The target is a DM2 domain-containing protein from Mesangiospermae, the core flowering plants; the chain shown may be one domain of a longer protein. The binder is an antibody Fv, a VH paired with a VL. No binding was measured here: the structures and the effects of mutations alike are outputs of a predictive computer model. Residues are numbered sequentially along each chain as shown, not by an antibody scheme.

Target sequence: MLSSGSIKPAQKERKPKKEREASDESPRKGKRQKGSTGFLAPLQLSDALMKFIGTGETELPRSDVVKRIWDYIKENNLQDPADKRNIICDEKLKELFEVDYFTGFTVSKLLTAHFIKMK

Starting design: VH: EVQLVESGGGLVQPGGSLRLSCAASGFTSGVSPFHWVRQAPGKGLEWVASIRPRKGTTSYADSVKGRFTISADTSKNTAYLQMNSLRAEDTAVYYCAREQPVRDPVTDYLLLRVYWGQGTLVTVSS VL: DIQMTQSPSSLSASVGDRVTITCRASQSVGPFFAWYQQKPGKAPKLLIYSATTLDSGVPSRFSGSRSGTDFTLTISSLQPEDFATYYCQQHYSLPWTFGQGTKVEIK

Structure prediction before any mutation:
């Protein structure tokens, strides 16, 4: 959605970072750490996000959802191969994020509306 | 088949009003924005306004802010451009355009294609 | 706003010539870039979308290339029906912006 990118100032600022590493790889990866707050804490999912994931979970940590979104993007060839920072939504992702495209570093911002609260 | 059909153009005096319509069919979802782009006689292309039909979010070119209003009726897959306080420089063919993702059949990457209508002529003349 | 600087403004060439039209974006627009052909009295016709992908039904003598913010439309062997004005476009962000156009005249 081109107009949504410009209508949403954050998407109009397409100053990409190394999105494959910054947005895919959680800064807390590695150890068997469990998040008690923030990025790792389980949060209730919106109906749209539950439908997108489709595996029945009603709560997941932000970090897990971010990883699942990126796995989906890569598995479905949604990145521009010449510049992997640009993501074009298929119908499933478009119904979730309501944009035609976005930059990879905005995934966490786009997901904010889909986390309702912790238990 | 994907199709955009504009209507509502015509001859109007300066200070007058017109309402344009863009009827869409064959698009895979209702999320993609509608865009109006115009072309004055002998000139290039100028973006005018956009609307995200579900959210209702709008954007306007500076040249038309305060005079033009874009709206959408999602039940009809139609966008409208209400043009008020028309000026001679608003004389143009007005095109409706809309993006849709399509798969590259060779590479399977998703690509974003822009679809256009045939245009409707607006003439603002005394 | 993203400026699209297209060159040349016009050109004259013979049937069979290789024609190159260039367009530079003032900042990165990713793959959200298209080339159009427009004949008098007609809507713009999409030739190339996503910078390099030939639209269905467009002759293979047309091709697009992309290097950073520089984009090129090439007609490998100009035909009489290629007389038209050509426009580049970015649709990365609003406002959508277009090149000023290149009028191709066939001798």
């Amino acid at each position: 959605m081109l107009s949504s990118g410009s209508i949403k100032p954050a998407q109009k600022e397409r100053k990409p970072k190394k999105e494959r590493e910054a947005s895919d790889e959680s800064p807390r990866k590695g150890k068997r750490q469990k998040g008690s707050t923030g990025f790792l804490a389980p949060l209730q999912l919106s109906d749209a996000l539950m439908k997108f994931i489709g595996t029945g979970e009603t709560e997941l940590p932000r970090s897990d959802v971010v990883k699942r979104i990126w796995d989906y993007i890569k598995e479905n060839n949604l990145q521009d191969p010449a510049d992997k920072r640009n993501i074009i939504c298929d119908e499933k992702l478009k119904e979730l994020f309501e944009v035609d495209y976005f930059t990879g570093f905005t995934v966490s911002k786009l997901l904010t509306a889909h986390f309702i609260k912790m238990k | 088949e994907v199709q955009l059909v504009e209507s509502g153009g015509g001859l109007v005096q300066p200070g007058g009003s017109l309402r344009l319509s863009c009827a869409a069919s064959g698009f895979t979802s209702g999320v993609s924005p509608f865009h109006w782009v115009r072309q004055a006689p002998g000139k290039g292309l100028e973006w005018v306004a956009s609307i995200r039909p579900r959210k209702g979010t709008t954007s306007y070119a500076d040249s038309v802010k305060g005079r033009f209003t874009i709206s959408a009726d999602t039940s009809k897959n139609t966008a409208y451009l209400q043009m008020n306080s028309l000026r001679a420089e608003d004389t143009a063919v007005y095109y409706c355009a809309r993006e849709q993702p399509v798969r590259d059949p060779v590479t399977d990457y998703l690509l974003l294609r822009v679809y256009w209508g045939q245009g409707t002529l607006v003439t603002v003349s005394s | 706003d993203i400026q699209m600087t297209q060159s040349p403004s016009s050109l004259s060439a013979s049937v069979g010539d290789r024609v190159t039209i260039t367009c530079r974006a003032s900042q990165s627009v990713g793959p959200f870039f298209a080339w159009y052909q427009q004949k008098p009295g007609k809507a713009p016709k999409l030739l190339i979308y996503s910078a390099t992908t030939l639209d269905s039904g467009v002759p293979s003598r047309f091709s697009g290339s992309r290097s950073g913010t520089d984009f090129t439309l090439t007609i490998s062997s100009l035909q009489p029906e290629d007389f038209a004005t050509y426009y580049c476009q970015q649709h990365y962000s609003l406002p959508w912006t277009f090149g000023q156009g290149t009028k191709v005249e066939i001798k």

In the modelled complex, VH supplies most of the contacts. Its first two CDRs face an acidic stretch of the target: Thr28 hydrogen-bonds to Glu91, Arg54 forms a salt bridge with Glu95, and Lys55 forms another with Glu98. VH Ser32 reaches Lys94 and Asp100. The long CDR-H3 lies across a more greasy patch, where Leu110 pairs backbone to backbone with target Asn77 and packs on Leu78, Ile88 and Asp90, while Leu112 packs on Ile88 and Asp100. VL covers the neighboring edge with Pro31, Phe32 and Tyr92, against Asp80, Asn86, Ile88 and Tyr101. Below, "the parent sequence" means the best design reached so far, and each mutant is compared with it.

### Trial 1: VH R52D/VL G30L

The first mutant changes one residue in CDR-H2 and one in CDR-L1. In the parent sequence, VH Arg52 packs on target Ile7 and its side chain hydrogen-bonds to the backbone of Glu98. VL Gly30 only grazes Asp80 and Asn86.

Variant R52D/G30L, scored against the target, shows a large predicted loss in affinity. The model offers no trustworthy placement for either new side chain, so there are no new contacts to read. A plausible reason is charge: R52D puts an acid where a base sat beside Glu98. The part played by G30L cannot be separated.

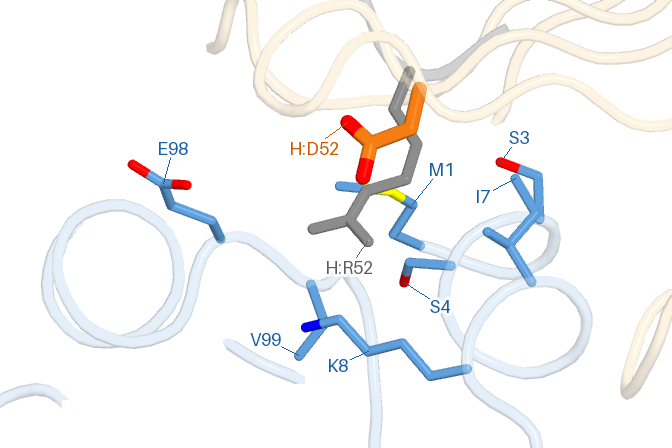
Close-up of VH R52D laid onto the earlier design's pose, with the old side chain in gray, the new one in orange and target residues, including Ile7 and Glu98, in blue. Throughout, dashed lines are the polar contacts of just the one model drawn; the text follows the consensus of the predictions, so the two can differ.

### Trial 2: VH P101F/VL Y92F

These mutations fall in CDR-H3 and CDR-L3. VH Pro101 lies at the margin of Ile88, Cys89 and Lys94, with little contact. VL Tyr92 packs on target Tyr101 and hydrogen-bonds to it through its own backbone.

The binder with P101F/Y92F is predicted to underperform the parent sequence by a wide margin. Again the pose is too uncertain to describe. Phe keeps the aromatic ring at position 92 and loses only the hydroxyl, so the contacts there do not explain a fall this large. The added bulk of Phe101 may be harder to accommodate, but that is a guess.

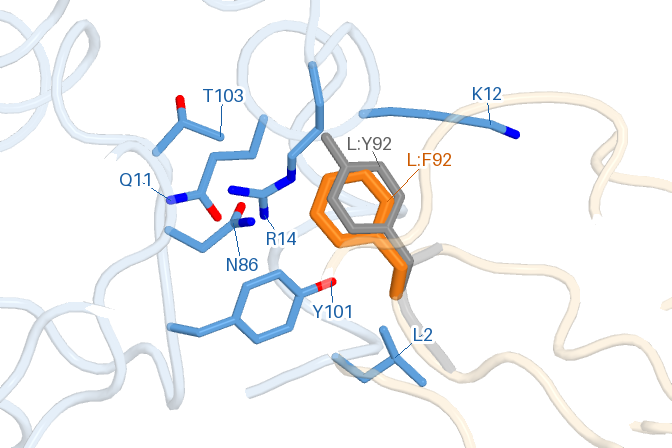
Close-up of VL Y92F laid onto the earlier design's pose, near target Asn86 and Tyr101.

### Trial 3: VH P33N/P101D

Position 101 is mutated again, this time with a CDR-H1 neighbor. VH Pro33 touches target Asp100 only lightly, and VH Pro101 still sits near Ile88, Cys89 and Lys94.

Computationally, the binder carrying P33N/P101D binds far more favorably than the parent sequence. Asp101 now forms a salt bridge with target Lys94, while Asn33 makes no more contact than Pro33 did. The pose shifts, and the salt bridge between VH Lys55 and Glu98 disappears. The likely benefit is the pairing of opposite charges at Lys94, although P33N is not tested alone. Both mutations carry forward.

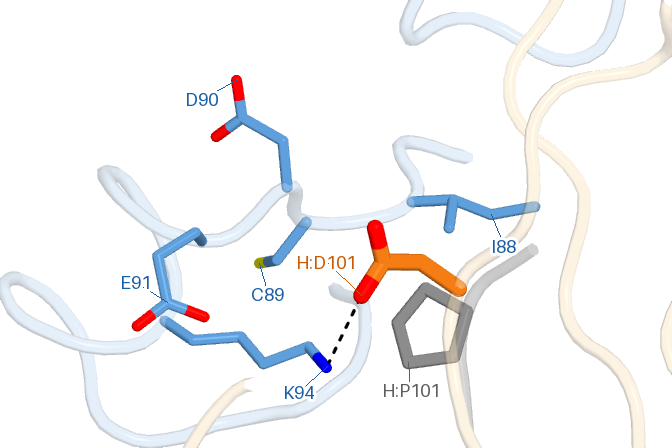
Close-up of VH P101D beside target Lys94, with Ile88 and Glu91 nearby.

### Trial 4: VH Y109Q/L112E

Both mutations replace large, largely nonpolar CDR-H3 side chains with polar or charged ones. VH Tyr109 packs on target Asn77 and Pro81; VH Leu112 packs on Ile88, Asp100 and Tyr101.

Variant Y109Q/L112E, scored against the target, shows a large predicted loss in affinity. The binder settles in a different pose, with Gln109 lightly touching Arg28 and Glu112 in a salt bridge with Lys84. One inference is that the original site needs the nonpolar surface these residues supply. The pair does not show which loss matters more. The parent sequence stands.

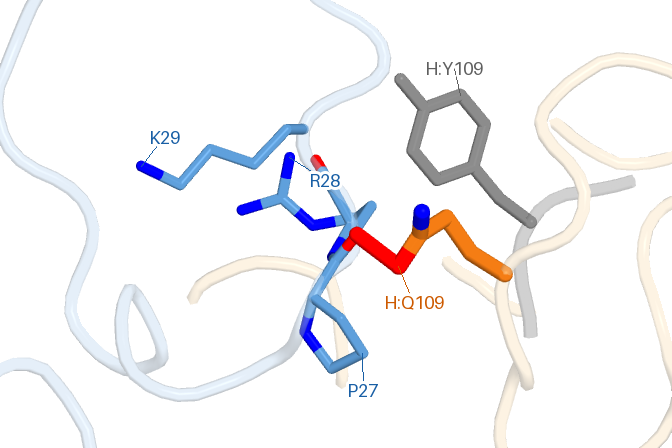
Close-up of VH Y109Q with the old binder laid onto the new pose, near target Pro27, Arg28 and Lys29.

### Trial 5: VH R54K/VL F32L/VL H91S

Here one mutation is in VH and two are in VL. VH Arg54 holds target Glu95 in a salt bridge. VL Phe32 packs on Asn86, Ile88 and Tyr101, and VL His91 hydrogen-bonds to Tyr101 through its backbone.

The binder with R54K/F32L/H91S is predicted to underperform the parent sequence. The pose shifts: Lys54 only brushes Glu95, Leu32 keeps Tyr101 but loses Asn86 and Ile88, and Ser91 has no lasting contact. Leu is smaller than Phe and has no aromatic ring, which may account for part of the loss. The three effects cannot be divided, and the parent sequence is kept.

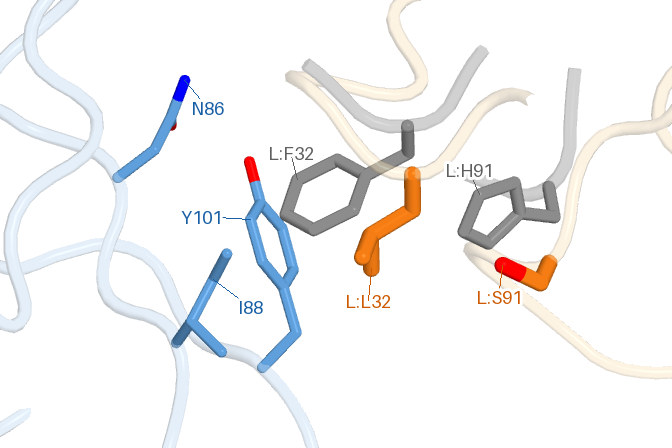
Close-up of VL F32L and H91S near target Asn86, Ile88 and Tyr101.

### Trial 6: VH V31S/D101P

This mutant returns position 101 to proline and shortens a CDR-H1 side chain. VH Val31 packs on target Lys94 and Glu98; VH Asp101 forms the salt bridge with Lys94.

Computationally, the binder carrying V31S/D101P binds unfavorably compared with the parent sequence. Ser31 retains only slight contact with Lys94, and Pro101 packs on that lysine without pairing with its charge. The shifted pose also loses the VH Ser32 hydrogen bond to Asp100 and the VH Arg54 salt bridge to Glu95. Losing the acid opposite Lys94 is a reasonable explanation, with V31S a possible contributor. Asp101 and Val31 remain.

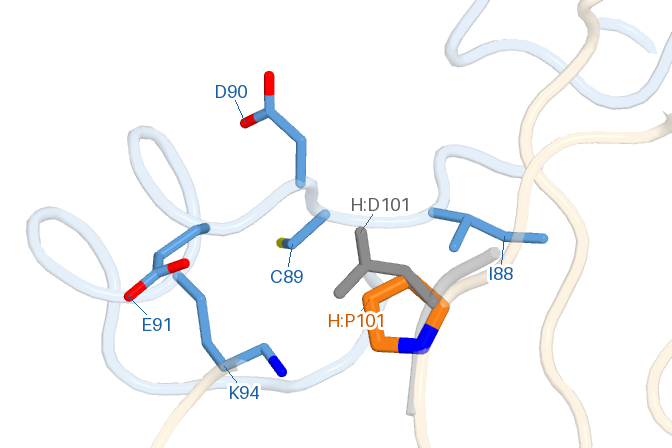
Close-up of VH D101P near target Lys94, with Ile88 and Glu91 also drawn.

### Trial 7: VH S32D/L110F

VH Ser32 hydrogen-bonds to target Asp100. VH Leu110 pairs with Asn77 through the backbones of both residues, and its side chain packs on Leu78, Ile88 and Asp90.

Variant S32D/L110F, scored against the target, shows a large predicted loss in affinity. No reliable pose emerges. S32D would set an acid against the acidic Asp100, and Phe is larger than the Leu it replaces; either could hurt, and this mutant does not tell them apart. The parent sequence is unchanged.

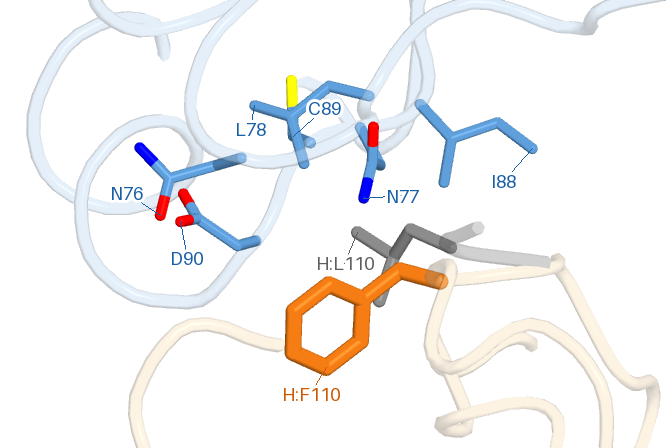
Close-up of VH L110F laid onto the earlier design's pose, near target Asn77, Leu78 and Ile88.

### Trial 8: VH L110F/VL L94F

L110F appears again with a different partner. VH Leu110 has the contacts just described, whereas VL Leu94 has no lasting contact with the target in the parent sequence.

The binder with L110F/L94F is predicted to underperform the parent sequence by a wide margin, and its placement is unresolved. Since Leu94 contributes little beforehand, the poor fit of a larger ring at position 110 is the likelier cause, though L94F is not excluded. Neither mutation is kept.

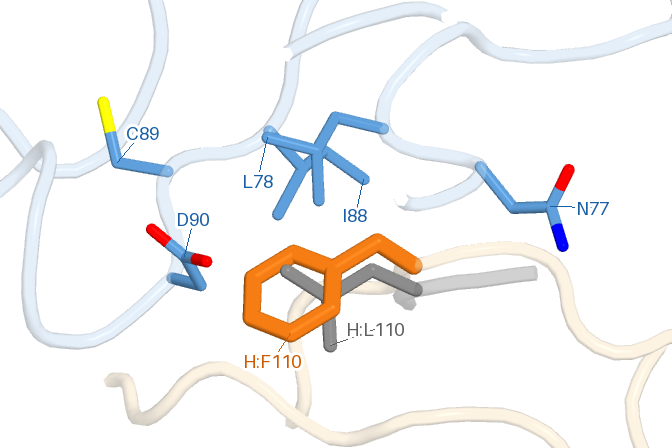
Close-up of VH L110F, from the mutant that also carries VL L94F, laid onto the earlier design's pose near target Asn77, Leu78 and Ile88.

### Trial 9: VH L110I/VL P31F

Position 110 now receives an isomer of leucine. VH Leu110 makes the same contacts as before; VL Pro31, in CDR-L1, packs on target Asp80 and Asn86.

Computationally, the binder carrying L110I/P31F binds far less favorably than the parent sequence. There is no dependable pose to inspect. Ile is as nonpolar as Leu but differently branched, so side-chain shape may matter at 110. The bulkier Phe31 could equally be responsible. Leu110 and Pro31 stay.

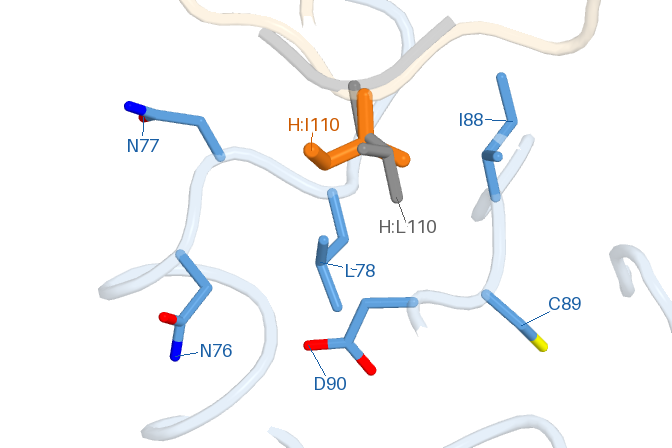
Close-up of VH L110I laid onto the earlier design's pose, near target Asn77, Leu78 and Ile88.

### Trial 10: VL F32M/Y92D

Both mutations remove aromatic rings from VL. Phe32 packs on target Asn86, Ile88 and Tyr101; Tyr92 packs on Tyr101 and hydrogen-bonds to it through its backbone.

Variant F32M/Y92D, scored against the target, shows a large predicted loss in affinity, with no confident placement of the new residues. The likely reason is the loss of aromatic surface around Tyr101, but the share belonging to each position is unknown. The parent sequence keeps both rings.

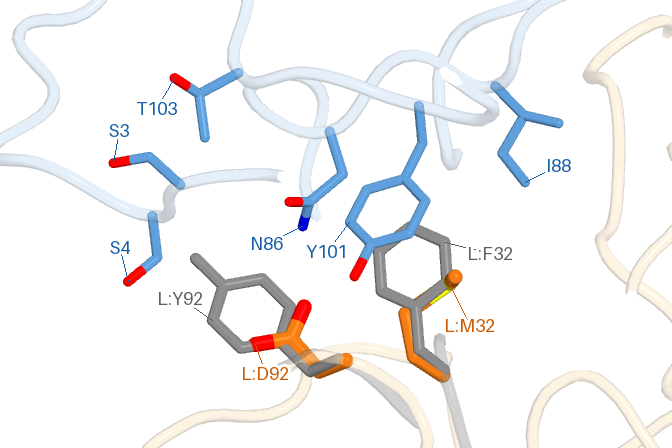
Close-up of VL F32M and Y92D laid onto the earlier design's pose, near target Asn86, Ile88 and Tyr101.

### Trial 11: VL P31I/S93A

VL Pro31 packs on target Asp80 and Asn86, and VL Ser93 lightly touches Tyr101.

The binder with P31I/S93A is predicted to outbind the parent sequence. Ile31 hydrogen-bonds to Asp80 through its backbone and packs on Asp80, Pro81, Ala82 and Ile88; Ala93 touches Tyr101 as lightly as Ser93 did. The pose shifts, trading some contacts, including the VL Arg66 salt bridge with Asp80, for others. Wider nonpolar contact from Ile31 may explain the gain, though S93A comes with it. Both mutations carry forward.

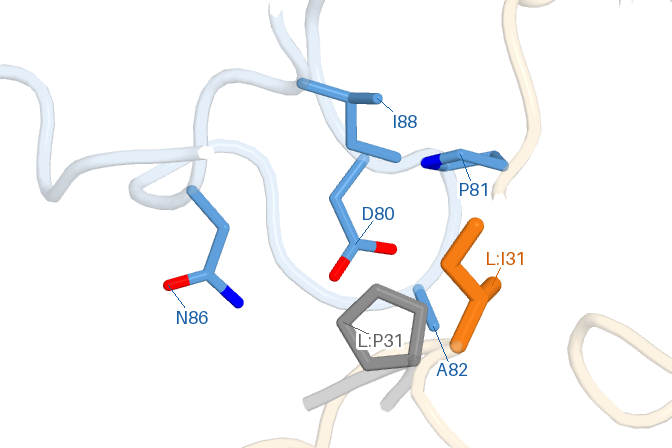
Close-up of VL P31I near target Asp80, Pro81, Ala82 and Ile88.

### Trial 12: VH S32E/L110V

The mutations return to two familiar VH positions. Ser32 hydrogen-bonds to target Asp100; Leu110 pairs with the Asn77 backbone and packs on Leu78, Ile88 and Asp90.

Computationally, the binder carrying S32E/L110V binds far less favorably than the parent sequence, and the model does not settle on a pose. Glu32 would bring negative charge toward Asp100, while Val is smaller than Leu. Either is a credible cause, and neither is isolated. The parent sequence stands.

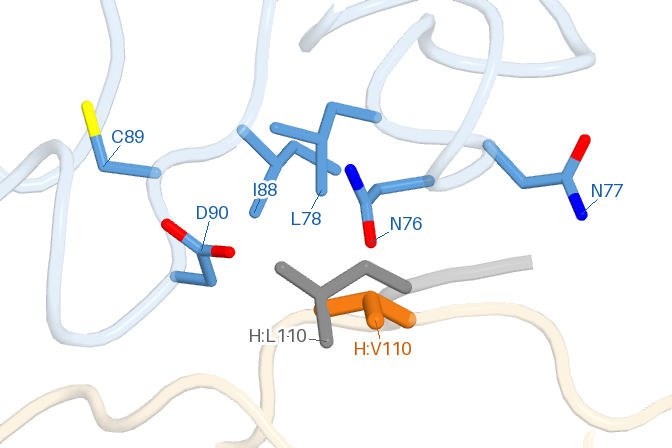
Close-up of VH L110V laid onto the earlier design's pose, near target Asn77, Leu78 and Ile88.

### Trial 13: VH V31P/R54Y

VH Val31 packs on target Lys94, Glu98 and Val99, and VH Arg54 forms a salt bridge with Glu95.

Variant V31P/R54Y, scored against the target, shows a large predicted loss in affinity. Its pose is undetermined. Tyr54 lacks the positive charge that pairs with Glu95, which probably contributes; the effect of V31P cannot be separated. Val31 and Arg54 are retained.

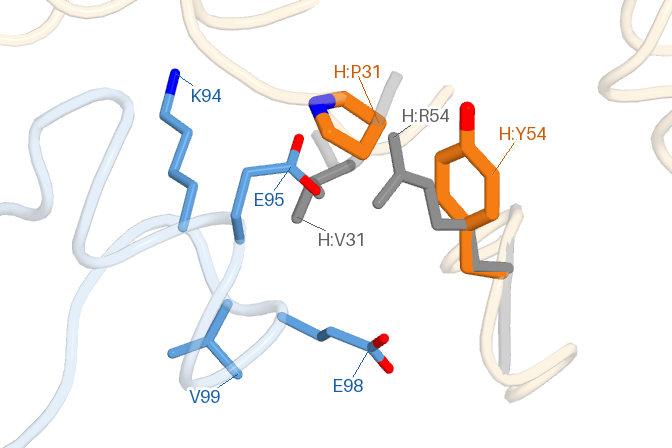
Close-up of VH V31P and R54Y laid onto the earlier design's pose, near target Lys94, Glu95 and Glu98.

### Trial 14: VH E99L/Q100H/VL I31P

Two adjacent CDR-H3 residues change, and VL position 31 returns to proline. VH Glu99 sits close to target Asp100, acid near acid. VH Gln100 barely reaches Lys94. VL Ile31 has its backbone hydrogen bond to Asp80 and its packing on Asp80, Pro81, Ala82 and Ile88.

The binder with E99L/Q100H/I31P is predicted to outbind the parent sequence. Leu99 packs on Asp100, His100 hydrogen-bonds to Glu91, and Pro31 packs on Asp80 and Asn86. In the shifted pose, VH Thr28 hydrogen-bonds to Glu91 and VH Tyr109 packs on Asn77. Relief of the repulsion between Glu99 and Asp100 is a likely contributor, but the three mutations are not tested apart. All three are adopted.

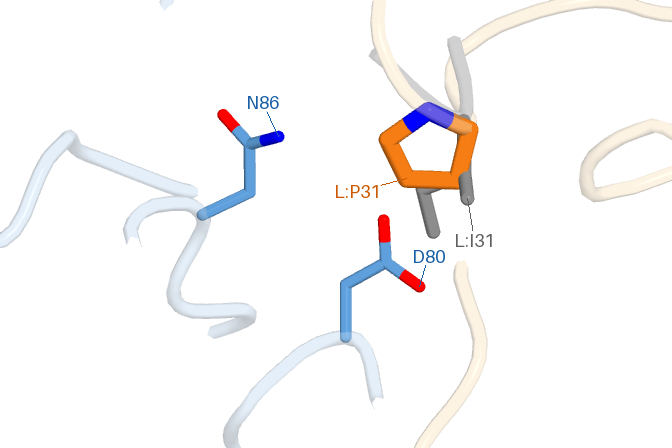
Close-up of VL I31P with the old binder laid onto the new pose, near target Asp80 and Asn86.

### The final design

The mutant from the last trial is the overall best, predicted to bind far better than the starting design. It carries VH P33N, E99L, Q100H and P101D, and VL S93A.

Final design: VH: EVQLVESGGGLVQPGGSLRLSCAASGFTSGVSNFHWVRQAPGKGLEWVASIRPRKGTTSYADSVKGRFTISADTSKNTAYLQMNSLRAEDTAVYYCARLHDVRDPVTDYLLLRVYWGQGTLVTVSS VL: DIQMTQSPSSLSASVGDRVTITCRASQSVGPFFAWYQQKPGKAPKLLIYSATTLDSGVPSRFSGSRSGTDFTLTISSLQPEDFATYYCQQHYALPWTFGQGTKVEIK

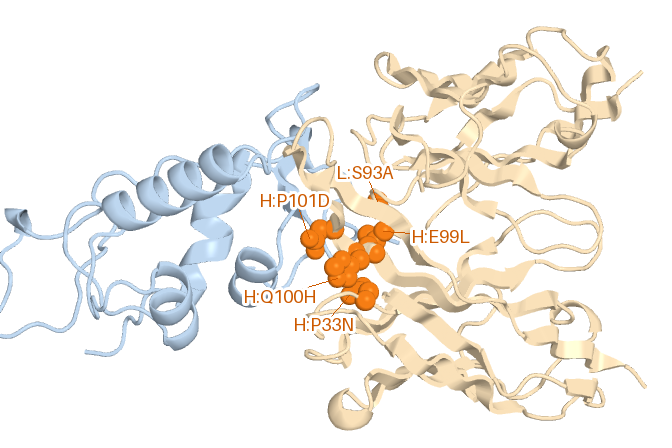
The whole final complex, with the target in pale blue, the binder in pale orange, and the side chains that differ from the start as orange spheres.

### What this target wants from a binder

The predictions favor a VH that matches the target's charges one by one. Basic side chains suit the acidic stretch: Arg54 faces Glu95, and Arg52 reaches the backbone of Glu98. Replacements at both positions accompany predicted losses, always alongside other mutations. Lys94 calls for the opposite charge, and Asp101 supplies it; Pro and Phe at that position appear only in weaker designs. Near Asp100, added acid is best avoided: small, polar Ser32 is favored over Asp or Glu, and Leu99 appears in a better design than Glu99 does, with the usual caution about accompanying mutations.

The center of CDR-H3 should stay nonpolar. Leu110 is the most consistent case, since Phe, Ile and Val all coincide with large predicted losses, though never alone. Tyr109 and Leu112 also look worth keeping, on the evidence of one double mutant. Val31 is favored over Ser or Pro, again without isolation.

On VL, aromatic residues suit the surface around Ile88 and Tyr101: Phe32 outperforms Leu and Met in combination, and Tyr92 is best left intact. Position 31 is less settled, because both Pro and Ile occur in improved designs, while Phe occurs in a much weaker one. The safest course is to preserve the nonpolar core, match charges around it, and test the combined mutations singly.